# Recognition of a polyketide cyclase by a minibinder

The target is a bacterial polyketide cyclase.

Target sequence: MSGDLVSRIEECIDIAASPTTIFRFCHDATLRSKWDERVVSVELITPQPVRAGTLLSIDARHSSGPVFSWEAEYVGFQFPSRSELRVIDAAPSSWFSAGSEEWQFKSVGGGARLTLTWDYQPRGFLGRALDKLGRRASMQRVIKRSLINLKVMVEAG

Starting binder sequence: EIEETRRAIERDFREIGEKYRRFAEAFERAGGRMTPEAAGELEKLVSVVKRAALRIAYLEVLLRAAQ

The two are predicted to dock like this:
Amino acid sequence: MSGDLVSRIEECIDIAASPTTIFRFCHDATLRSKWDERVVSVELITPQPVRAGTLLSIDARHSSGPVFSWEAEYVGFQFPSRSELRVIDAAPSSWFSAGSEEWQFKSVGGGARLTLTWDYQPRGFLGRALDKLGRRASMQRVIKRSLINLKVMVEAG
Amino acid sequence: EIEETRRAIERDFREIGEKYRRFAEAFERAGGRMTPEAAGELEKLVSVVKRAALRIAYLEVLLRAAQ
């Protein structure tokens, strides 16, 4: 965890499927936009499959805002228990200038527990103010909805 | 992977040309002012350039590994 990041969102959800199954769903770029409300599209800069060192280009939005692009690298990738995606750069219109997203998958009775941790630096003084005034809470709700979407998709398949 | 990456870079440069034309058109319509619309088109162009640059850096890694 870097001391340079000023904000953190953590969400977890229990899904009735193995860590392996959930991990594969989470890291399939063709499925990402179908469950993750933050994501419009994902393009692998490096070839498939997703692995340590994979580079991504992500088109995203915050809630109903404008689409922005950011690039990232998987700096940790331990199938099927953990991954860490780190921001390389984000477009000026993004609400963050830096960040890291960690996923942890733990076996629990009846399935697995997925924990998502998003550490990020809000963009500038205004971004820090908006973060405290409600933008962080709004993004946390979007992340929770996305995890619920993931749960429904995984459990239906 | 080398040829696949090379082809992807070619696609990136075609997209860079398209995004440049869209930015230039928006900027000209605004009389040379950086309106929100023109700034948005520029941002899209810069994003494709960044993606291409990362893919070129990756191609260099692939080429060195092949030696």
């Amino acid at each position: 965890m870097s001391g340079d990041l000023v904000s953190r969102i953590e969400e977890c959800i229990d899904i009735a499927a193995s860590p392996t199954t959930i991990f594969r769903f989470c890291h399939d770029a063709t499925l990402r936009s179908k469950w993750d409300e933050r994501v419009v599209s994902v393009e692998l800069i490096t070839p498939q499959p997703v692995r340590a060192g994979t580079l991504l280009s992500i088109d995203a939005r915050h809630s109903s805002g404008p689409v922005f692009s950011w690039e990232a690298e998987y700096v940790g990738f331990q199938f099927p228990s953990r991954s860490e995606l780190r921001v390389i750069d984000a477009a000026p219109s993004s609400w963050f200038s830096a960040g890291s997203e960690e996923w942890q998958f733990k076996s629990v009775g009846g399935g697995a527990r997925l924990t998502l941790t998003w550490d990020y630096q809000p963009r500038g003084f205004l971004g820090r103010a908006l973060d405290k005034l409600g933008r962080r809470a709004s993004m946390q709700r979007v992340i929770k909805r996305s995890l619920i979407n993931l749960k429904v998709m995984v459990e239906a398949g | 992977e080398i040829e696949e990456t090379r082809r992807a870079i070619e696609r990136d440069f075609r997209e860079i040309g398209e995004k440049y034309r869209r930015f230039a058109e928006a900027f000209e319509r605004a009389g040379g002012r950086m309106t929100p619309e023109a700034a948005g088109e520029l941002e899209k162009l810069v994003s494709v350039v960044k993606r291409a640059a990362l893919r070129i850096a990756y191609l260099e890694v692939l080429l060195r590994a092949a030696q």

All structures and binding outcomes here are predictions, with no measurements behind them.

## Helix 2 and the target's Glu43–Pro47 segment

Trial 1 introduces R55L and Y58M into the starting design, the first template, and is predicted to bind worse. In the template, binder Arg55 forms a salt bridge with target Glu43 and lies against target Ile45, hydrogen bonding to its backbone. Binder Tyr58 rests on target Thr46 and Pro47. The variant cannot be placed reliably. Leucine cannot supply arginine's polar bonds and methionine lacks tyrosine's flat ring, so either mutation may contribute.

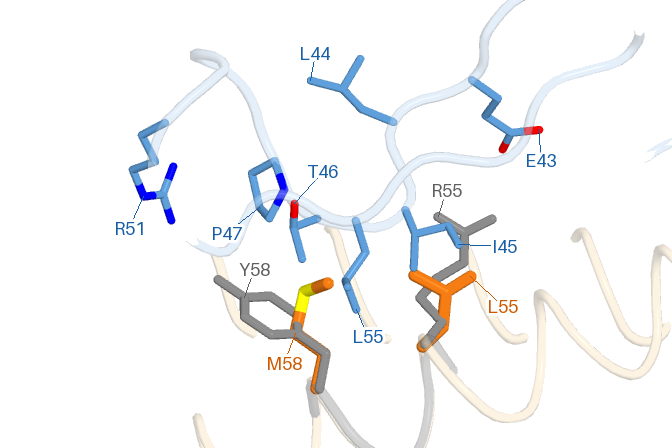
R55L and Y58M overlaid on the template's pose near target Glu43, Ile45 and Pro47, with old side chains gray, new ones orange and target residues blue. Dashes in these pictures mark polar contacts in a single prediction; a bond that most other predictions lack is treated as absent in the text.

Trial 2, S47H with R55K, also underperforms in silico. Binder Ser47 only grazes target Ser69, Glu71 and Ala91, and histidine may crowd that spot. Lysine keeps the charge at binder position 55 but lacks arginine's branched hydrogen-bonding group. Both explanations are tentative, since the variant's binding mode is uncertain.

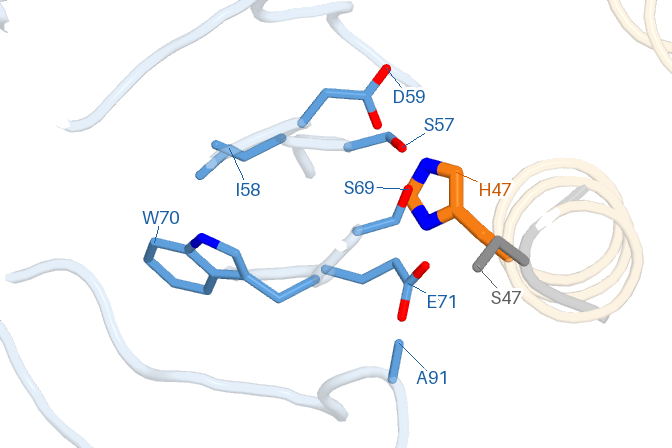
S47H overlaid on the template's pose near target Ser69, Glu71 and Ala91.

Trial 3 combines E1D, E4W and R51V and is expected to enhance affinity greatly. At the binder's N-terminus, Asp1 preserves the contact with target Pro47 and the salt bridge to target Arg51. On helix 1, where Glu4 hardly reaches Pro47, Trp4 covers target Ile45, Thr46 and Pro47. On helix 2, Val51 keeps arginine's contact with target Ile45 but gives up Ser57 and the salt bridge to target Glu43. A more nonpolar covering for Ile45 and Pro47 plausibly explains the gain, although no mutation is isolated. All three enter the template.

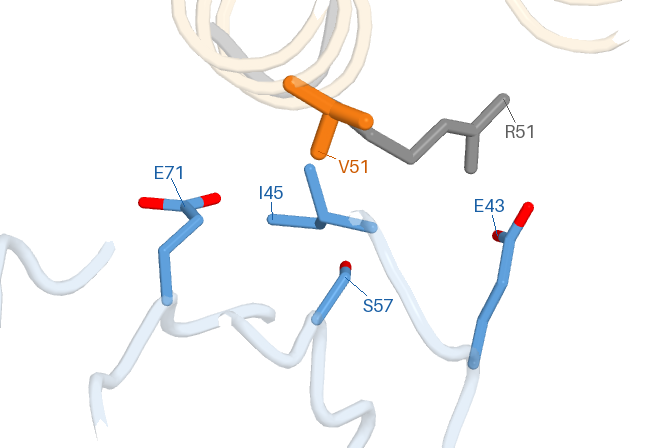
R51V beside target Glu43, Ile45, Ser57 and Glu71.

## The middle of helix 2 and the target's Glu71 and Asp89

Trial 4, E43G with K50Q, is predicted to destabilize the complex. Binder Glu43 lies against target Ala91 and Pro92 and hydrogen bonds to Ser93, whereas glycine makes no lasting contact. Binder Gln50 still touches target Glu71 but loses lysine's salt bridge to Asp89. Removing a positive charge from this acidic patch is a likely cost, as is placing flexible glycine in a helix.

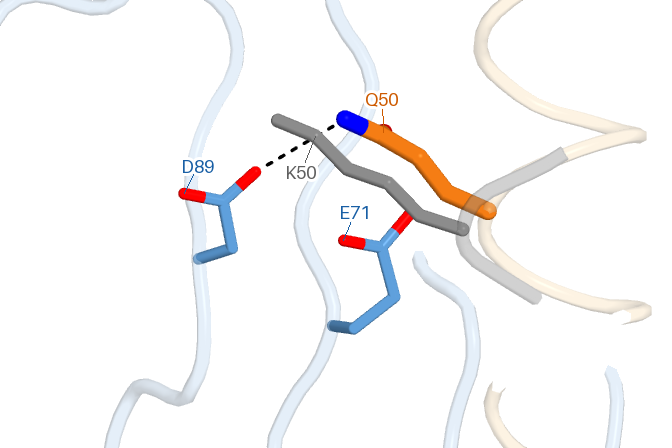
K50Q beside target Glu71 and Asp89.

Trial 5 makes S47Y, V51Y and L54V and is far inferior by the score. In the template, binder Val51 and Leu54 both meet target Ile45, and Leu54 also reaches Glu71. No dependable arrangement emerges for the variant. The tyrosines may be too bulky for this face of the helix, and valine too short at position 54.

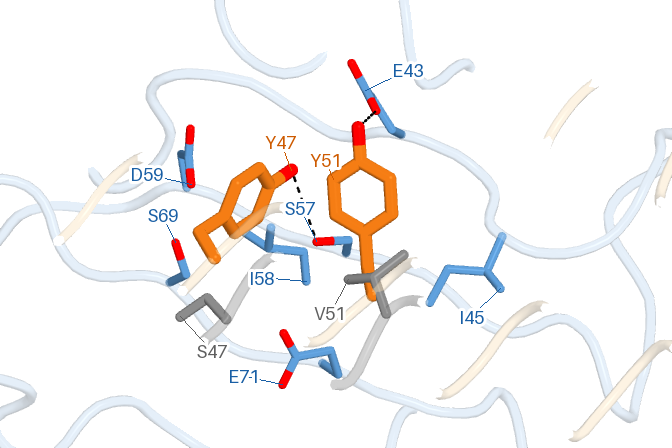
S47Y and V51Y near target Ile45, Ser57, Ser69 and Glu71.

Trial 6, D1N with E43D, leaves predicted binding about the same, and the template stays. Binder Asn1 retains the contact with target Pro47 without the salt bridge to target Arg51, while the shorter Asp43 lets go of the target's Ala91–Ser93 loop. The lost interactions thus appear dispensable, which points to Gln50 or glycine's flexibility as the trouble in trial 4.

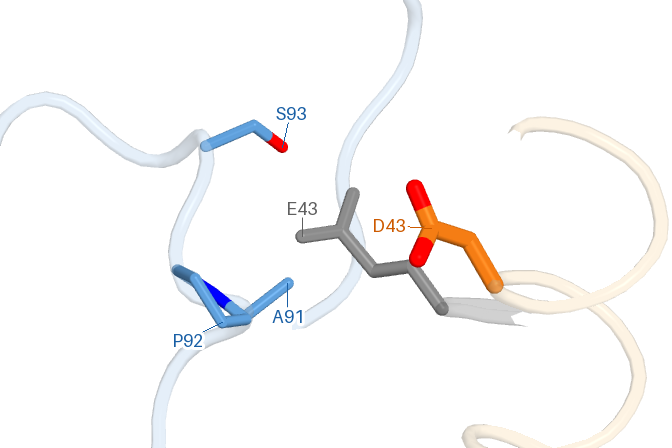
E43D beside target Ala91, Pro92 and Ser93.

Trial 7 pairs E43R with L54V and is expected to reduce affinity sharply. Its modelled complex is too uncertain to show new contacts. Arginine reverses the binder's charge beside the target's Ala91–Ser93 loop, and valine shortens the side chain facing target Ile45 and Glu71. L54V is shared with trial 5, which makes it a suspect, though neither trial tests it alone.

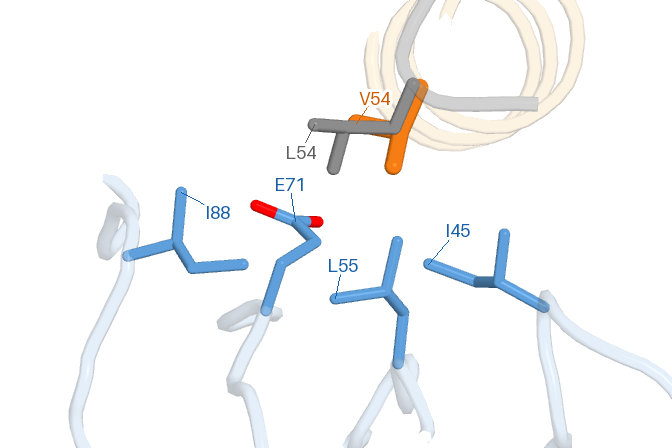
L54V near target Ile45, Leu55, Glu71 and Ile88.

## Helix 2 on and off the contact face

Trial 8, L45V with A65E, outperforms the template in silico, and both mutations are kept. Neither helix 2 position holds a contact with the target before or after, so the contacts do not explain the gain.

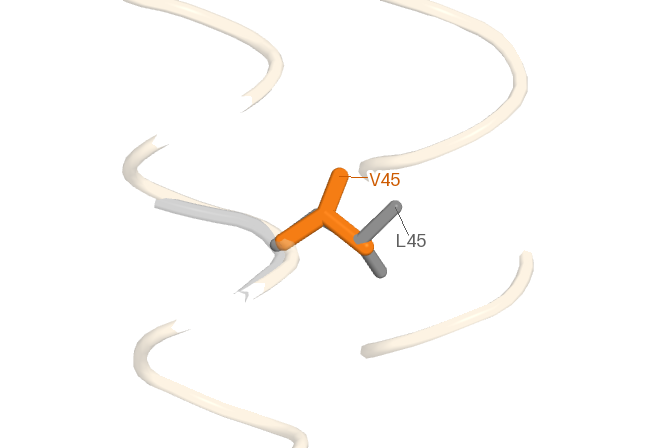
L45V, with no target residue close enough to be drawn.

In trial 9, E43K and L54I give a variant predicted to bind far worse. Binder Lys43 loses the target's Ala91–Ser93 loop, but so does the tolerated Asp43, so any harm here more likely comes from charge reversal. Binder Leu54 now nestles among target Ile45, Leu55, Glu71 and Ile88, while isoleucine retains only Ile45 and Glu71. Branching nearer the backbone may suit this largely nonpolar site poorly, even at equal volume.

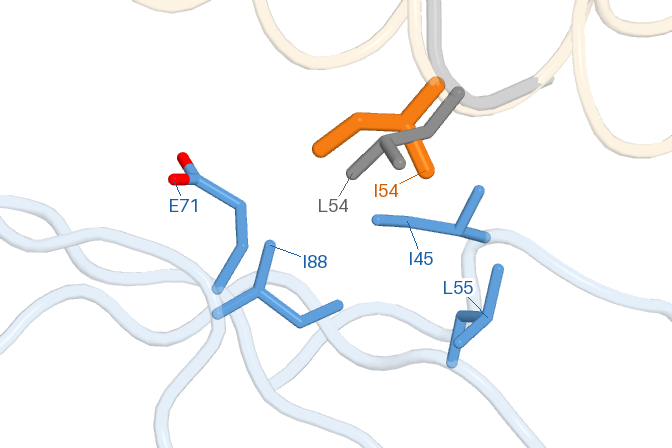
L54I among target Ile45, Leu55, Glu71 and Ile88.

Trial 10 brings G40Q and V61K and is predicted to stabilize the complex. Binder Gln40 brushes target Pro66 and Val67, where glycine has no steady partner, and position 61 stays out of contact. The light touch or glutamine's greater helix propensity could help, but a contribution from Lys61 cannot be excluded. Both mutations join the template.

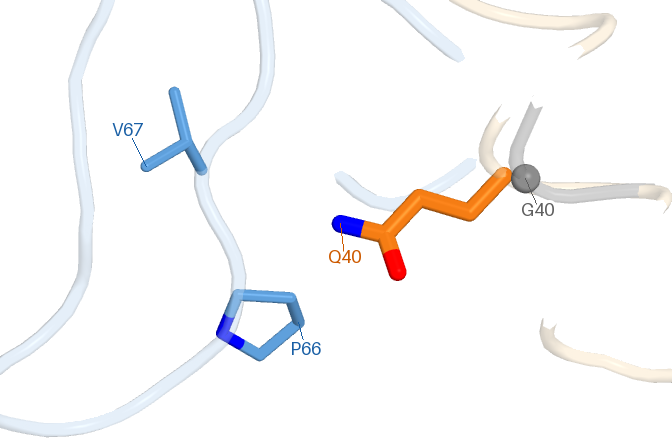
G40Q beside target Pro66 and Val67.

## The two helices across the binding site

Trial 11, T5I with V46M, is level with the template by the score and is not adopted. On binder helix 1, Ile5 exchanges threonine's faint contact with target Pro47 for a faint one with Ile45. Binder position 46 engages the target in neither form. The added nonpolar bulk apparently finds little to cover.

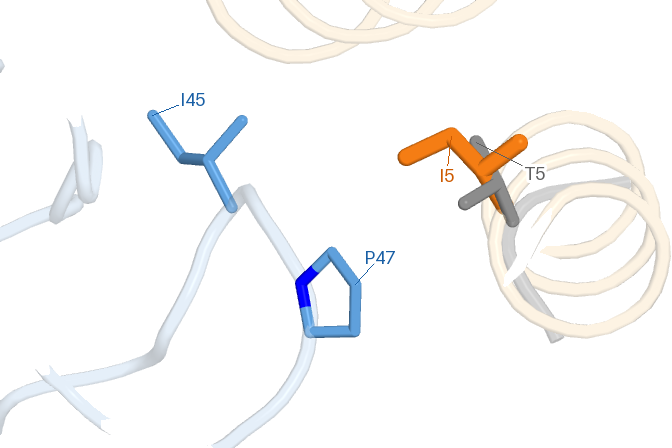
T5I near target Ile45 and Pro47.

Trial 12 combines E43D with Y58K and underperforms badly in silico. The variant has no trustworthy placement on the target. Because E43D is tolerated in trial 6, albeit in an earlier template, suspicion falls on Y58K. A flexible, charged lysine is probably a poor substitute for a ring lying on target Thr46 and Pro47.

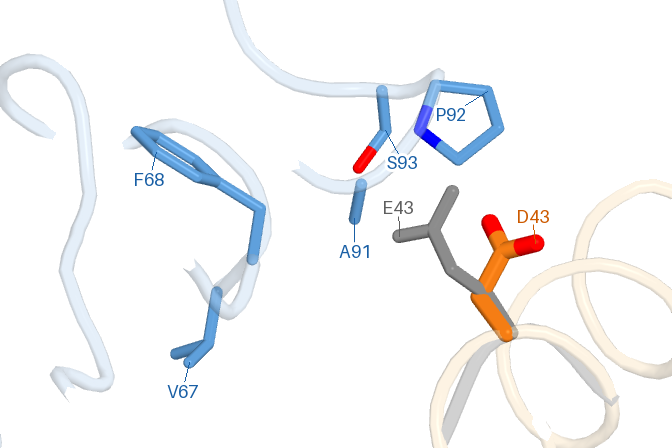
E43D overlaid on the template's pose near target Val67, Phe68 and Ala91–Ser93.

Trial 13, R11L with K50M, is predicted to destabilize the complex severely. Binder Arg11, on helix 1, has no persistent target contact, whereas Lys50 forms salt bridges with target Glu71 and Asp89 in this template. Methionine resembles lysine in shape but carries no charge. Although the new contacts cannot be read with confidence, the result agrees with trial 4 in suggesting that this acidic patch needs a cation.

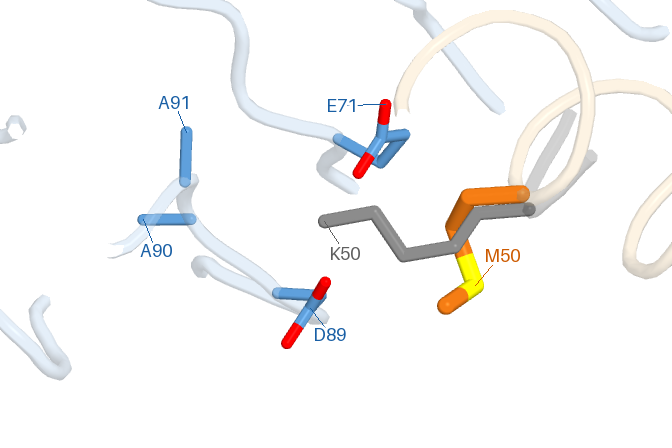
K50M near target Glu71, Asp89, Ala90 and Ala91.

Trial 14 makes D1F, E43D and Y58T and is expected to reduce affinity greatly. Binder Phe1 touches target Pro47, as Asp1 does in the current template, where its salt bridge is already absent. Asp43 again releases the target's Ala91–Ser93 loop. Binder Thr58 keeps target Thr46 but no longer reaches Pro47. Alongside trials 1 and 12, this suggests that the tyrosine ring matters, and aromatic rings are common partners for proline.

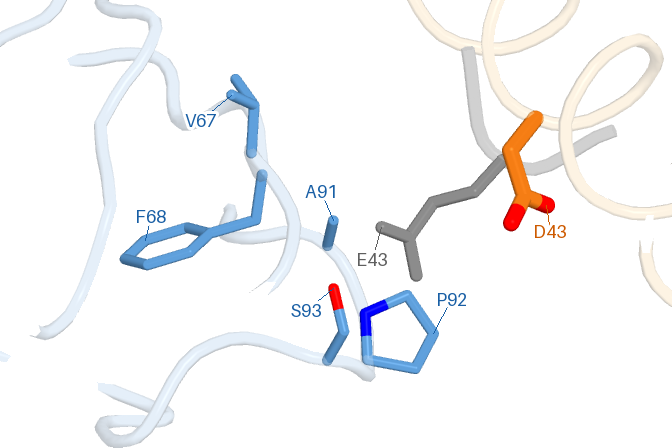
E43D near target Val67, Phe68, Ala91, Pro92 and Ser93.

## Helix 1 and the target's Glu43–Pro47 segment

Trial 15, D12N with Y20F, is predicted to bind about as well as the template, which is retained. Binder Asp12 sits near the like charge of target Glu43, and asparagine removes that pairing without gaining a contact. Binder position 20 remains off the interface. The apparent repulsion seems to cost little.

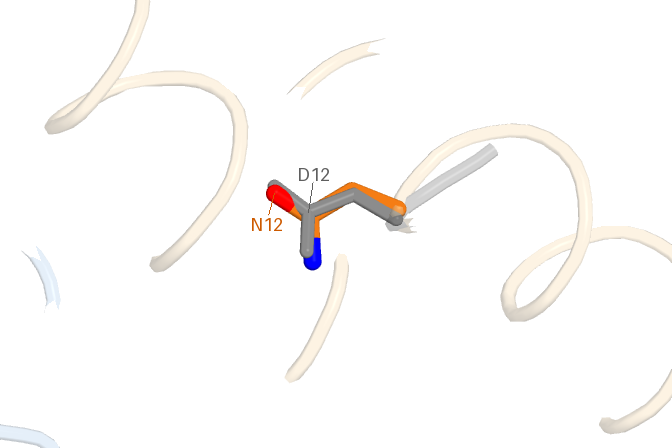
D12N, with no target residue near enough to be drawn.

Trial 16 introduces W4E and E60A and is markedly inferior by the score. Binder Glu4 touches only target Pro47, giving up tryptophan's contacts with Ile45 and Thr46, while position 60 has no partner on the target either way. Binder Arg55 also loses its salt bridge to target Glu43 and its hydrogen bond to the Leu44 backbone. A new hydrogen bond from binder Ser47 to target Ser69, and contact between binder Lys50 and target Asp89, do not compensate. Trp4 probably both covers this segment and steadies neighboring interactions, although E60A may share the blame.

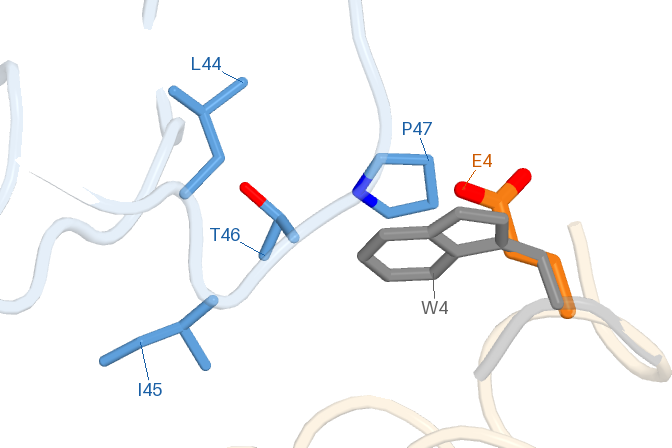
W4E beside target Leu44, Ile45, Thr46 and Pro47.

Trial 17 pairs T5I with Y20F and leaves expected affinity essentially unchanged. Binder Ile5 again skims target Ile45 in place of Pro47, and Phe20, like tyrosine, makes no stable contact. This matches trials 11 and 15, and neither mutation is kept.

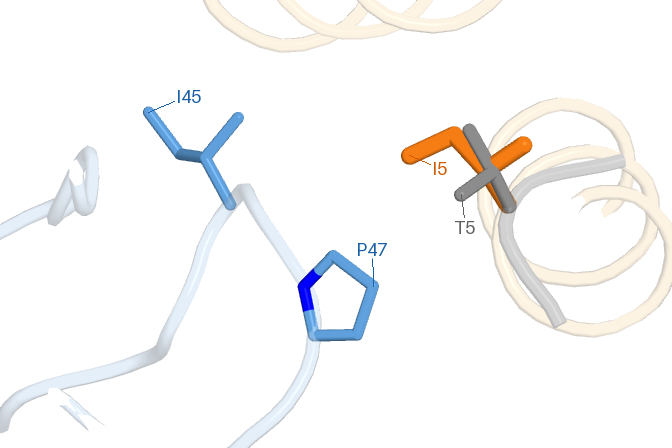
T5I beside target Ile45 and Pro47.

## The whole interface

The best design is the template from trial 10, carrying E1D, E4W, G40Q, L45V, R51V, V61K and A65E. It is predicted to bind far better than the starting design, and its interface is modelled with confidence.

Final binder sequence: DIEWTRRAIERDFREIGEKYRRFAEAFERAGGRMTPEAAQELEKVVSVVKVAALRIAYLEKLLREAQ

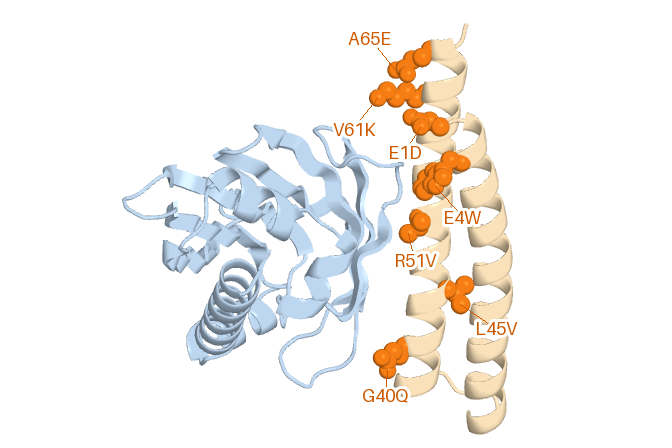
The final complex, with the target pale blue, the binder pale orange and side chains that differ from the start as orange spheres.

The predictions favor a binder that covers the target's Ile45–Pro47 loop with aromatic and nonpolar side chains: tryptophan at position 4, tyrosine at 58, a compact valine at 51, and leucine at 54, which extends to target Leu55 and Ile88. They also favor positive charges beside this cluster. Binder Lys50 pairs with target Glu71 and Asp89, and binder Arg55 engages target Glu43 and the backbone of Leu44 and Ile45. Since mutations always come in groups, these assignments are inferences.

Binder position 43 accepts either acidic residue, and its hydrogen bonds appear optional. The substitutions tried at 5, 12, 20 and 46 make little computed difference, while those kept at 40, 45, 61 and 65 accompany gains with little or no target contact. The predictions disfavor variants that remove the rings at 4 or 58, neutralize Lys50, replace Arg55, put a β-branched residue at 54, add bulky rings at 47 or 51, or place glycine or a positive charge at 43.